Student: The target is an ABM domain-containing protein from an Acidobacteriota bacterium, possibly just one domain of it. Its site spans helices, strands and a loop.

Target sequence: MFARNVTFHVKPNQLKEVASKFEKEILPILRKANGFRDQITMSRNSDETVGISLWNNKAELDAYTRDTDPQVVKLLEPFITGTPDVRTYEVSASTSHKYVLAA

Starting minibinder: NNSPLSEAEEREARRIIREARRIIREARGRPNLSPLAQQTLRDARQALRDVLRYRRALRRQGTASEAERAELEDLLETLFTIALFLPVFASA

In silico complex, binder last:
């Protein structure tokens, strides 16, 4: 199982509008993507947002990143104040998700 | 050619670098980039420099540990991701 961690900054006083757009427009897109398992979205202070998505495997995460993520980023672009930071991780443990496909 | 990387690793690195160079070139040719697009262009160019510098360092060294290969992979992922954001922000 792979995680995609996206950190970005939001324009002043727009966190509620971002959260609403995420729930109404972005989550439906993610739920339809092959290999999607979960999304955790967090905020810190008034402007930093972290979205962590969980995927069955690296290939499906890469396909999402290539084929679908541009649409999601376009929806968020009006709220973003700097280049998002993206990192991927192989999941070594989760209390909520099984991370071994063959086990 | 004198890389400490495997053929597959070199092929992937060359693909990402070539693609990023094309995207950066296209964005530089656009007039009136937004502040976000301008920042993303600067970050993409820096990420490209970081990749090229690190690859050069590995070539000088002549070998690459597992940790060094992972670091290059991280730099390539950063470059690839920023390069994919750039067309989105520059197309406004």
């Amino acid at each position: 199982m792979f995680a995609r961690n996206v950190t970005f900054h939001v324009k002043p006083n727009q966190l509620k509008e971002v959260a609403s757009k995420f729930e109404k427009e972005i989550l439906p897109i993610l739920r339809k993507a092959n290999g999607f398992r979960d999304q955790i979205t967090m905020s810190r202070n008034s402007d930093e947002t972290v979205g962590i998505s969980l995927w069955n495997n690296k290939a499906e995460l890469d396909a999402y990143t290539r084929d679908t993520d541009p649409q999601v980023v376009k929806l968020l672009e009006p709220f973003i104040t700097g280049t998002p930071d993206v990192r991927t991780y192989e999941v070594s443990a989760s209390t909520s998700h099984k991370y071994v496909l063959a086990a | 050619n004198n890389s400490p990387l495997s053929e597959a690793e070199e092929r992937e690195a060359r693909r990402i670098i070539r693609e990023a160079r094309r995207i950066i070139r296209e964005a530089r040719g656009r007039p009136n980039l937004s502040p976000l697009a301008q920042q993303t262009l600067r970050d993409a160019r820096q990420a490209l420099r970081d990749v090229l510098r690190y690859r050069r360092a590995l070539r000088r060294q002549g070998t690459a540990s597992e940790a060094e290969r992972a670091e290059l992979e991280d730099l390539l992922e950063t470059l690839f991701t920023i390069a994919l954001f750039l067309p989105v922000f520059a197309s406004a």

How do they meet?

Tutor: On binder helix 2, L36 rests against target loop residues I80 and G82, while T40 and D43 hydrogen-bond to target T83. On binder helix 3, F85, V88 and F89 cover a largely nonpolar patch around target V73, and binder E77 hydrogen-bonds to target T88. All structures and outcomes here come from computation, with no assay behind them.

Student: What does V88→F/F89→W do in the first round?

Tutor: It is predicted to impair binding severely. Binder V88 originally lies against target P70, V73 and K74, and binder F89 against target V73, E77 and P84. The variant has no reliable placement, perhaps because the larger rings crowd this patch.

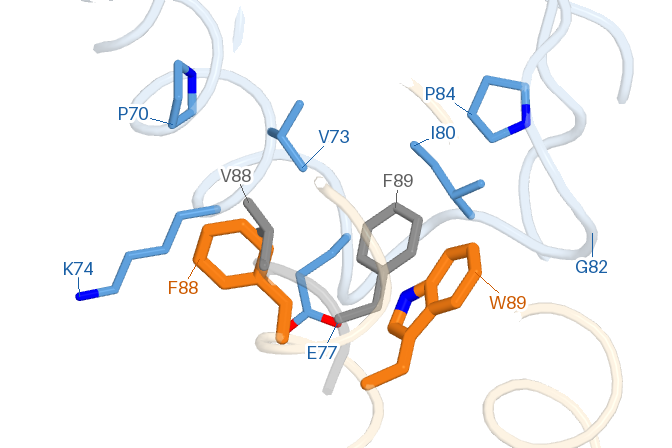
V88→F/F89→W near target P70, V73 and P84, with old side chains gray, new ones orange and target residues blue. Each close-up shows one of several predicted models, with close polar atoms joined by dashes; a bond that most other predictions lack is treated as absent in the text.

Student: And F89→L alone?

Tutor: That design is much less likely to bind, by the model, which cannot dock it with confidence. Leucine is still hydrophobic, so the ring's shape and reach probably matter.

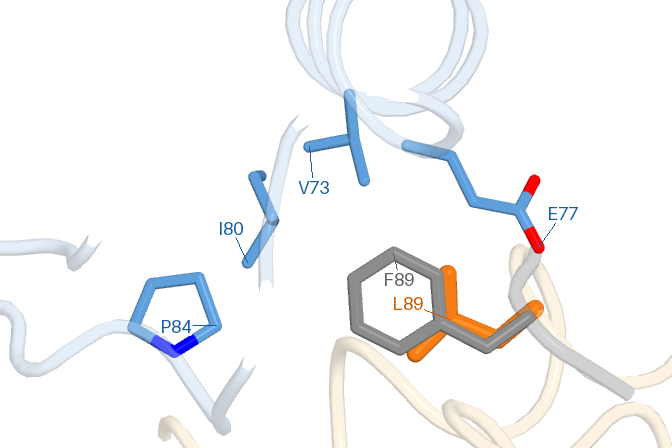
F89→L beside target V73, E77, I80 and P84.

Student: What about V88→I?

Tutor: Predicted binding is about unchanged, so the parent sequence stays. Isoleucine, also branched and nonpolar, keeps valine's three partners. Elsewhere, binder D74 gains a salt bridge to target R87, while binder E77 loses its packing against target T88.

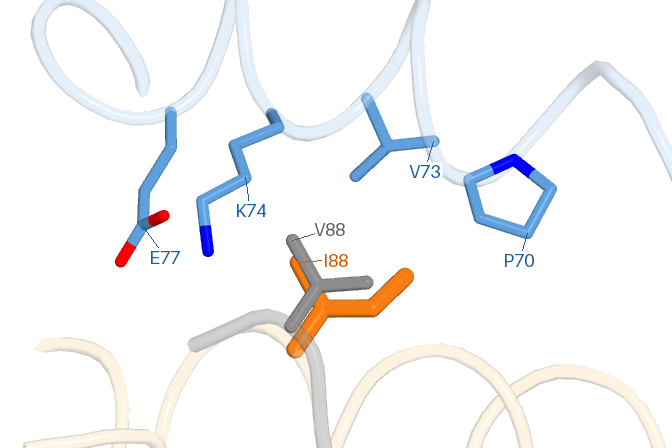
V88→I beside target P70, V73 and K74.

Student: How does E77→S/F89→H/A92→P fare?

Tutor: The modelled interface deteriorates sharply, leaving no dependable pose. Serine may fall short of target T88, and histidine brings polarity to a nonpolar patch. Binder A92 only grazes target K74 and E77 beforehand, but the three effects cannot be separated.

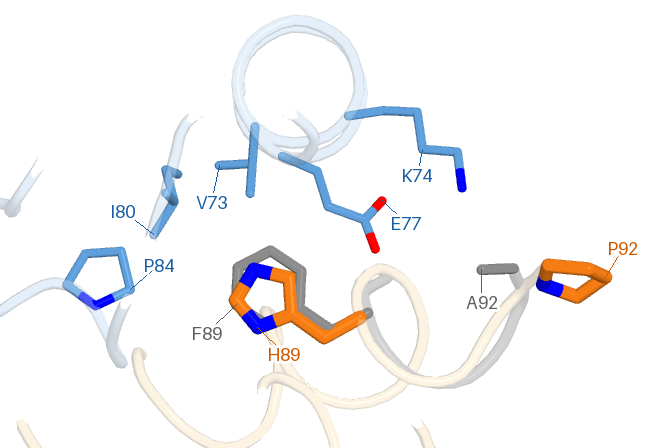
F89→H and A92→P, laid onto the earlier design's pose, near target V73, K74 and E77.

Student: And D43→T/L84→K?

Tutor: This pair is predicted to impair binding. Threonine only brushes target T83, where aspartate makes a hydrogen bond, and lysine gives up leucine's contact with target T65. Either loss could matter, though packing also shifts elsewhere around target T83 and I80.

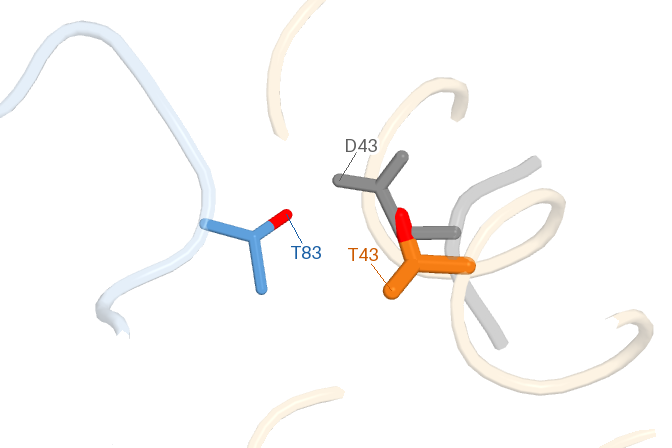
D43→T beside target T83.

Student: What happens with R45→Q/E77→N/F85→M?

Tutor: The modelled interface holds about level, and the parent sequence is retained. Methionine keeps phenylalanine's contacts with target V73 and P84 but misses V86. Asparagine loses target T88, and binder position 45 has no stable partner either way. New contacts, including a salt bridge from binder E73 to target K58, may compensate.

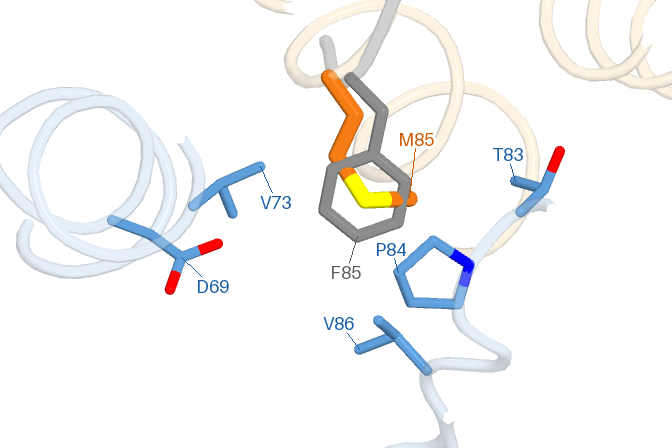
F85→M near target V73, P84 and V86.

Student: What of E77→W/I82→Y/F89→M?

Tutor: By the model, binding is far less likely, and the pose is uncertain. Bulky aromatics replace the side chains touching target T88 and T83, while the binder's F89 ring disappears. Any of these could be responsible.

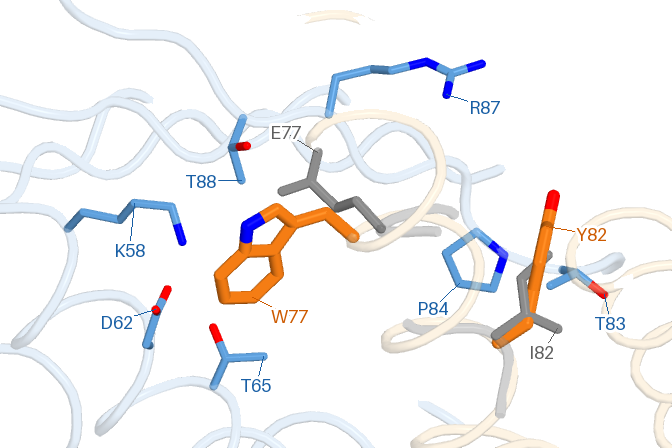
E77→W and I82→Y near target K58, T83 and T88.

Student: And E77→N by itself?

Tutor: It is predicted to impair binding greatly, with no trustworthy placement. Losing glutamate's reach to target T88 or its charge may matter. Yet the same mutation is tolerated alongside R45→Q/F85→M, so the cost depends on context, and the lost contact alone cannot explain it.

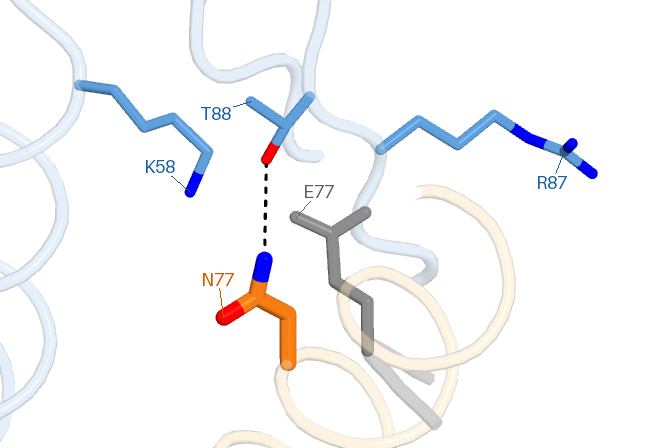
E77→N near target K58, R87 and T88.

Student: How about L36→V/E77→Q/T78→E?

Tutor: The modelled interface deteriorates badly, and no clear pose emerges. Valine may not reach target I80 and G82, and glutamine removes a charge near target T88. Binder T78 only skims target R87 beforehand. No single mutation can be blamed.

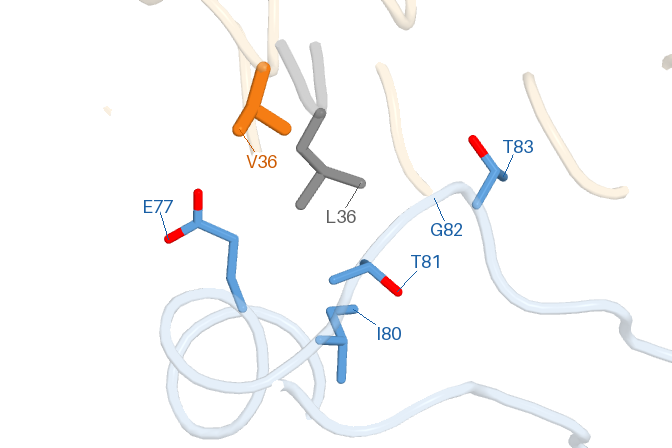
L36→V near target I80 and G82.

Student: What does L36→I/Q39→T/D43→Y give?

Tutor: A design much less likely to bind, by the model, with its position unresolved. All three original residues face the target loop, binder Q39 only lightly. Altered branching or a large ring replacing aspartate at target T83 could spoil that fit.

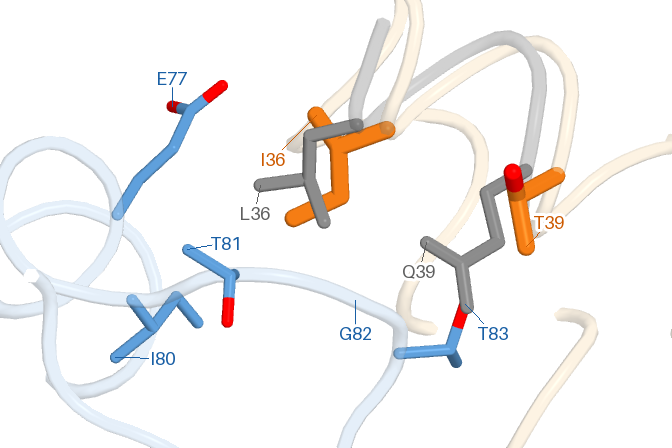
L36→I and Q39→T near target I80, T81, G82 and T83.

Student: And T81→N?

Tutor: This is predicted to improve binding, and it enters the parent sequence. Both side chains sit against target V86. The amide offers different hydrogen-bonding possibilities, but the contacts in this round do not explain the gain.

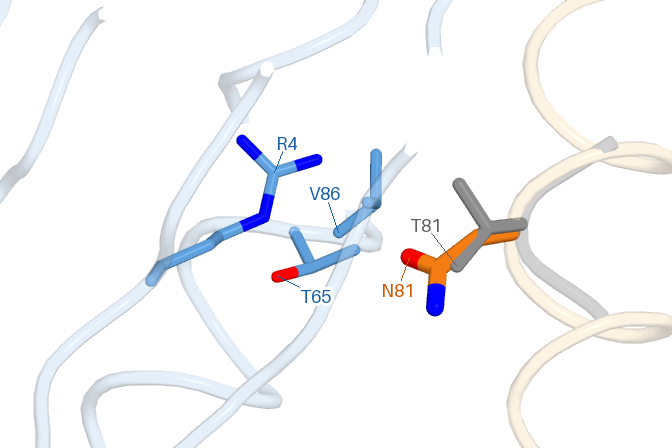
T81→N near target R4, T65 and V86.

Student: What about R30→K?

Tutor: Predicted binding hardly moves, so the mutation is left out. This binder loop position stays positive, and neither side chain has a lasting contact with the target.

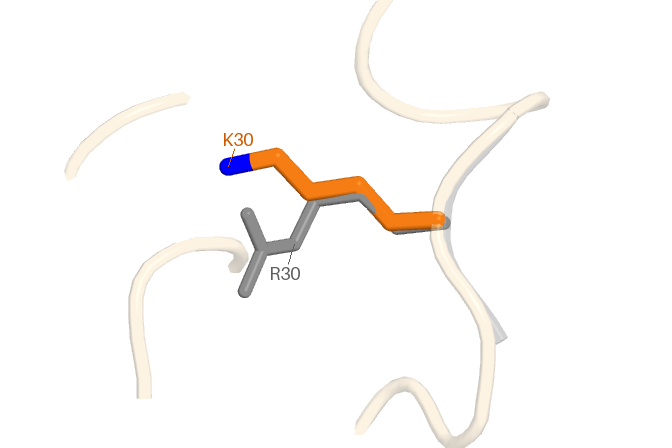
R30→K, with no target residue close enough to draw.

Student: How does R15→Q/F80→L do?

Tutor: The modelled interface improves, and both mutations carry forward. Binder position 15, in helix 1, has no stable target partner before or after. Binder F80 leans on target T65, whereas leucine just grazes target R66. These contacts offer no clear explanation, and neither mutation is tested alone.

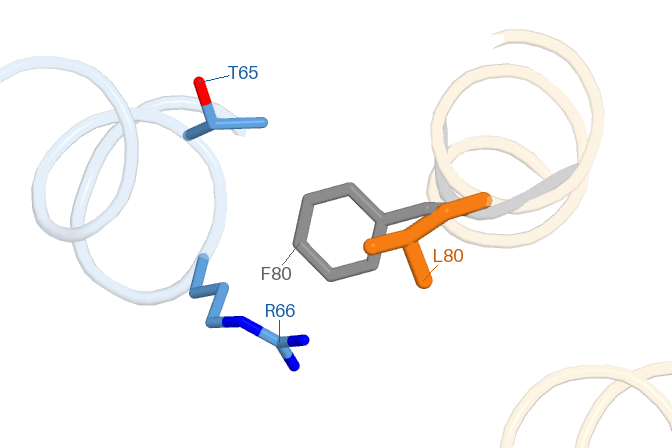
F80→L near target T65 and R66.

Student: And E77→W/L80→T/V88→N?

Tutor: Together they are predicted to impair binding severely, with no credible docking. In the parent sequence, binder E77 now forms a salt bridge with target K58, which tryptophan cannot make. Asparagine puts a polar group where valine meets target P70 and V73, and threonine replaces a leucine with little contact. The first two seem likelier causes.

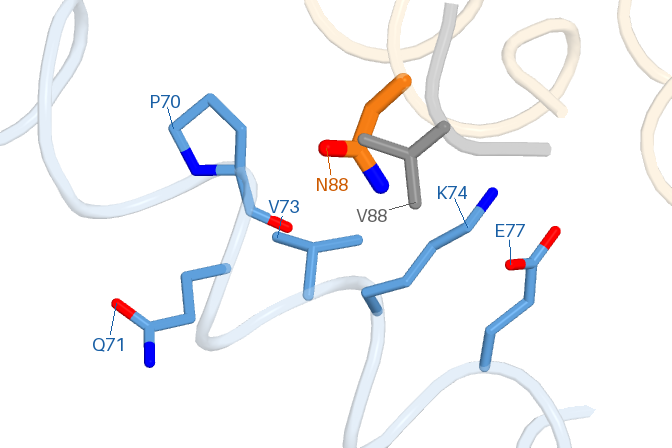
V88→N near target P70, V73 and K74.

Student: What comes of R30→K/F85→M/P87→A?

Tutor: This design is more likely to bind, by the model, and becomes the parent sequence. Methionine preserves the contacts with target V73, P84 and V86, while binder positions 30 and 87 still lack steady partners. Binder N81 gains a hydrogen bond to target R4 and binder L84 settles against target T65, although binder E77 approaches the like-charged target D62. Removing proline may regularize helix 3, but no variant isolates that effect.

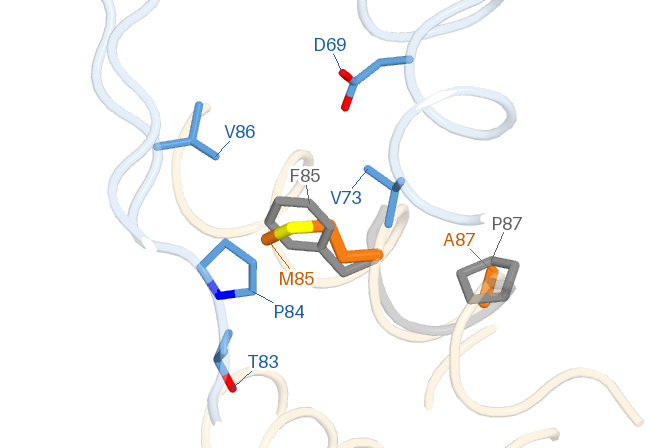
F85→M and P87→A, with target V73, P84 and V86.

Student: What about L36→M?

Tutor: The modelled interface deteriorates. Methionine retains target I80 and G82 and also reaches target E77, but binder D43 loses its hydrogen bond to target T83. The longer side chain may shift helix 2 against the loop.

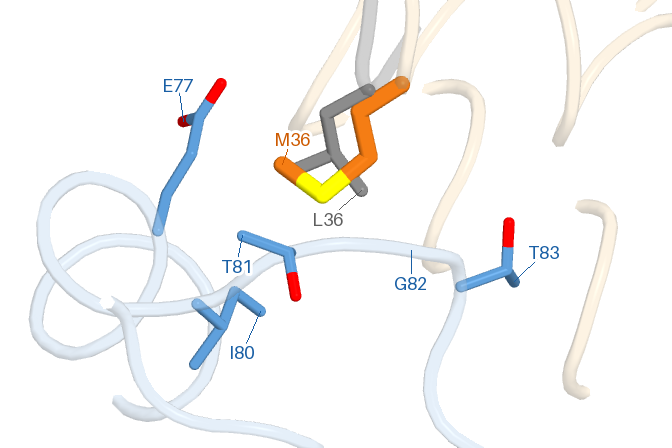
L36→M near target E77, I80, G82 and T83.

Student: And L36→A?

Tutor: Binding becomes far less likely, by the model, which finds no convincing pose. A methyl group is probably too small to replace leucine against target I80 and G82.

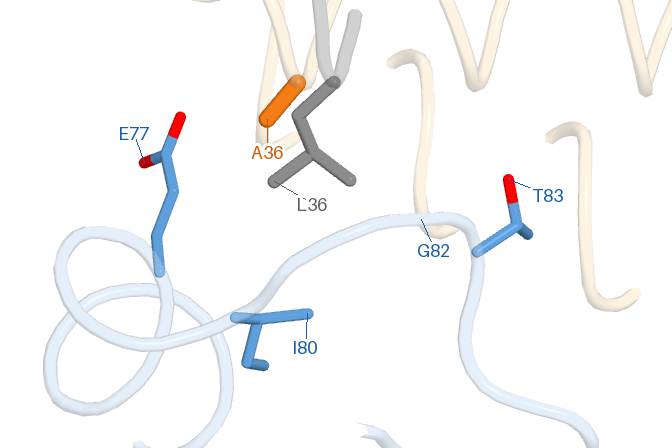
L36→A near target I80 and G82.

Student: Which design is best overall?

Tutor: The one carrying R15→Q/R30→K/F80→L/T81→N/F85→M/P87→A. Its interface is confidently modelled, and it is predicted to bind far better than the start.

Final sequence: NNSPLSEAEEREARQIIREARRIIREARGKPNLSPLAQQTLRDARQALRDVLRYRRALRRQGTASEAERAELEDLLETLLNIALMLAVFASA

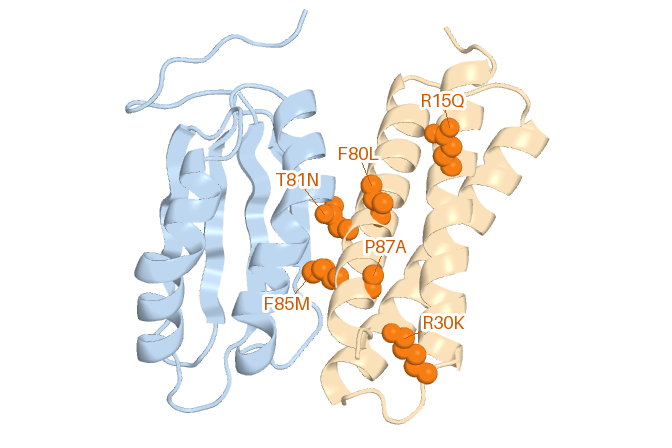
The whole final complex, with the target pale blue, the binder pale orange and side chains that differ from the start as orange spheres.

Student: So what does this target want from a binder?

Tutor: The predictions favor two hydrophobic anchors. One is leucine at binder position 36, against target I80 and G82. The other surrounds target V73, using binder phenylalanine at 89, valine or isoleucine at 88, and methionine or phenylalanine at 85, with binder L84 nearby on target T65.

They also favor polar links: binder T40 and D43 to target T83, binder N81 to target R4, and binder E77 to target K58 and T88. Leucine at binder position 80 and alanine at 87 are supported only in combination with other mutations.

By the model, avoid shortening or lengthening binder L36 and replacing F89. Changing binder E77 is risky, and aromatic or polar residues at 88 or replacements of D43 are suspect, though tested only alongside other mutations.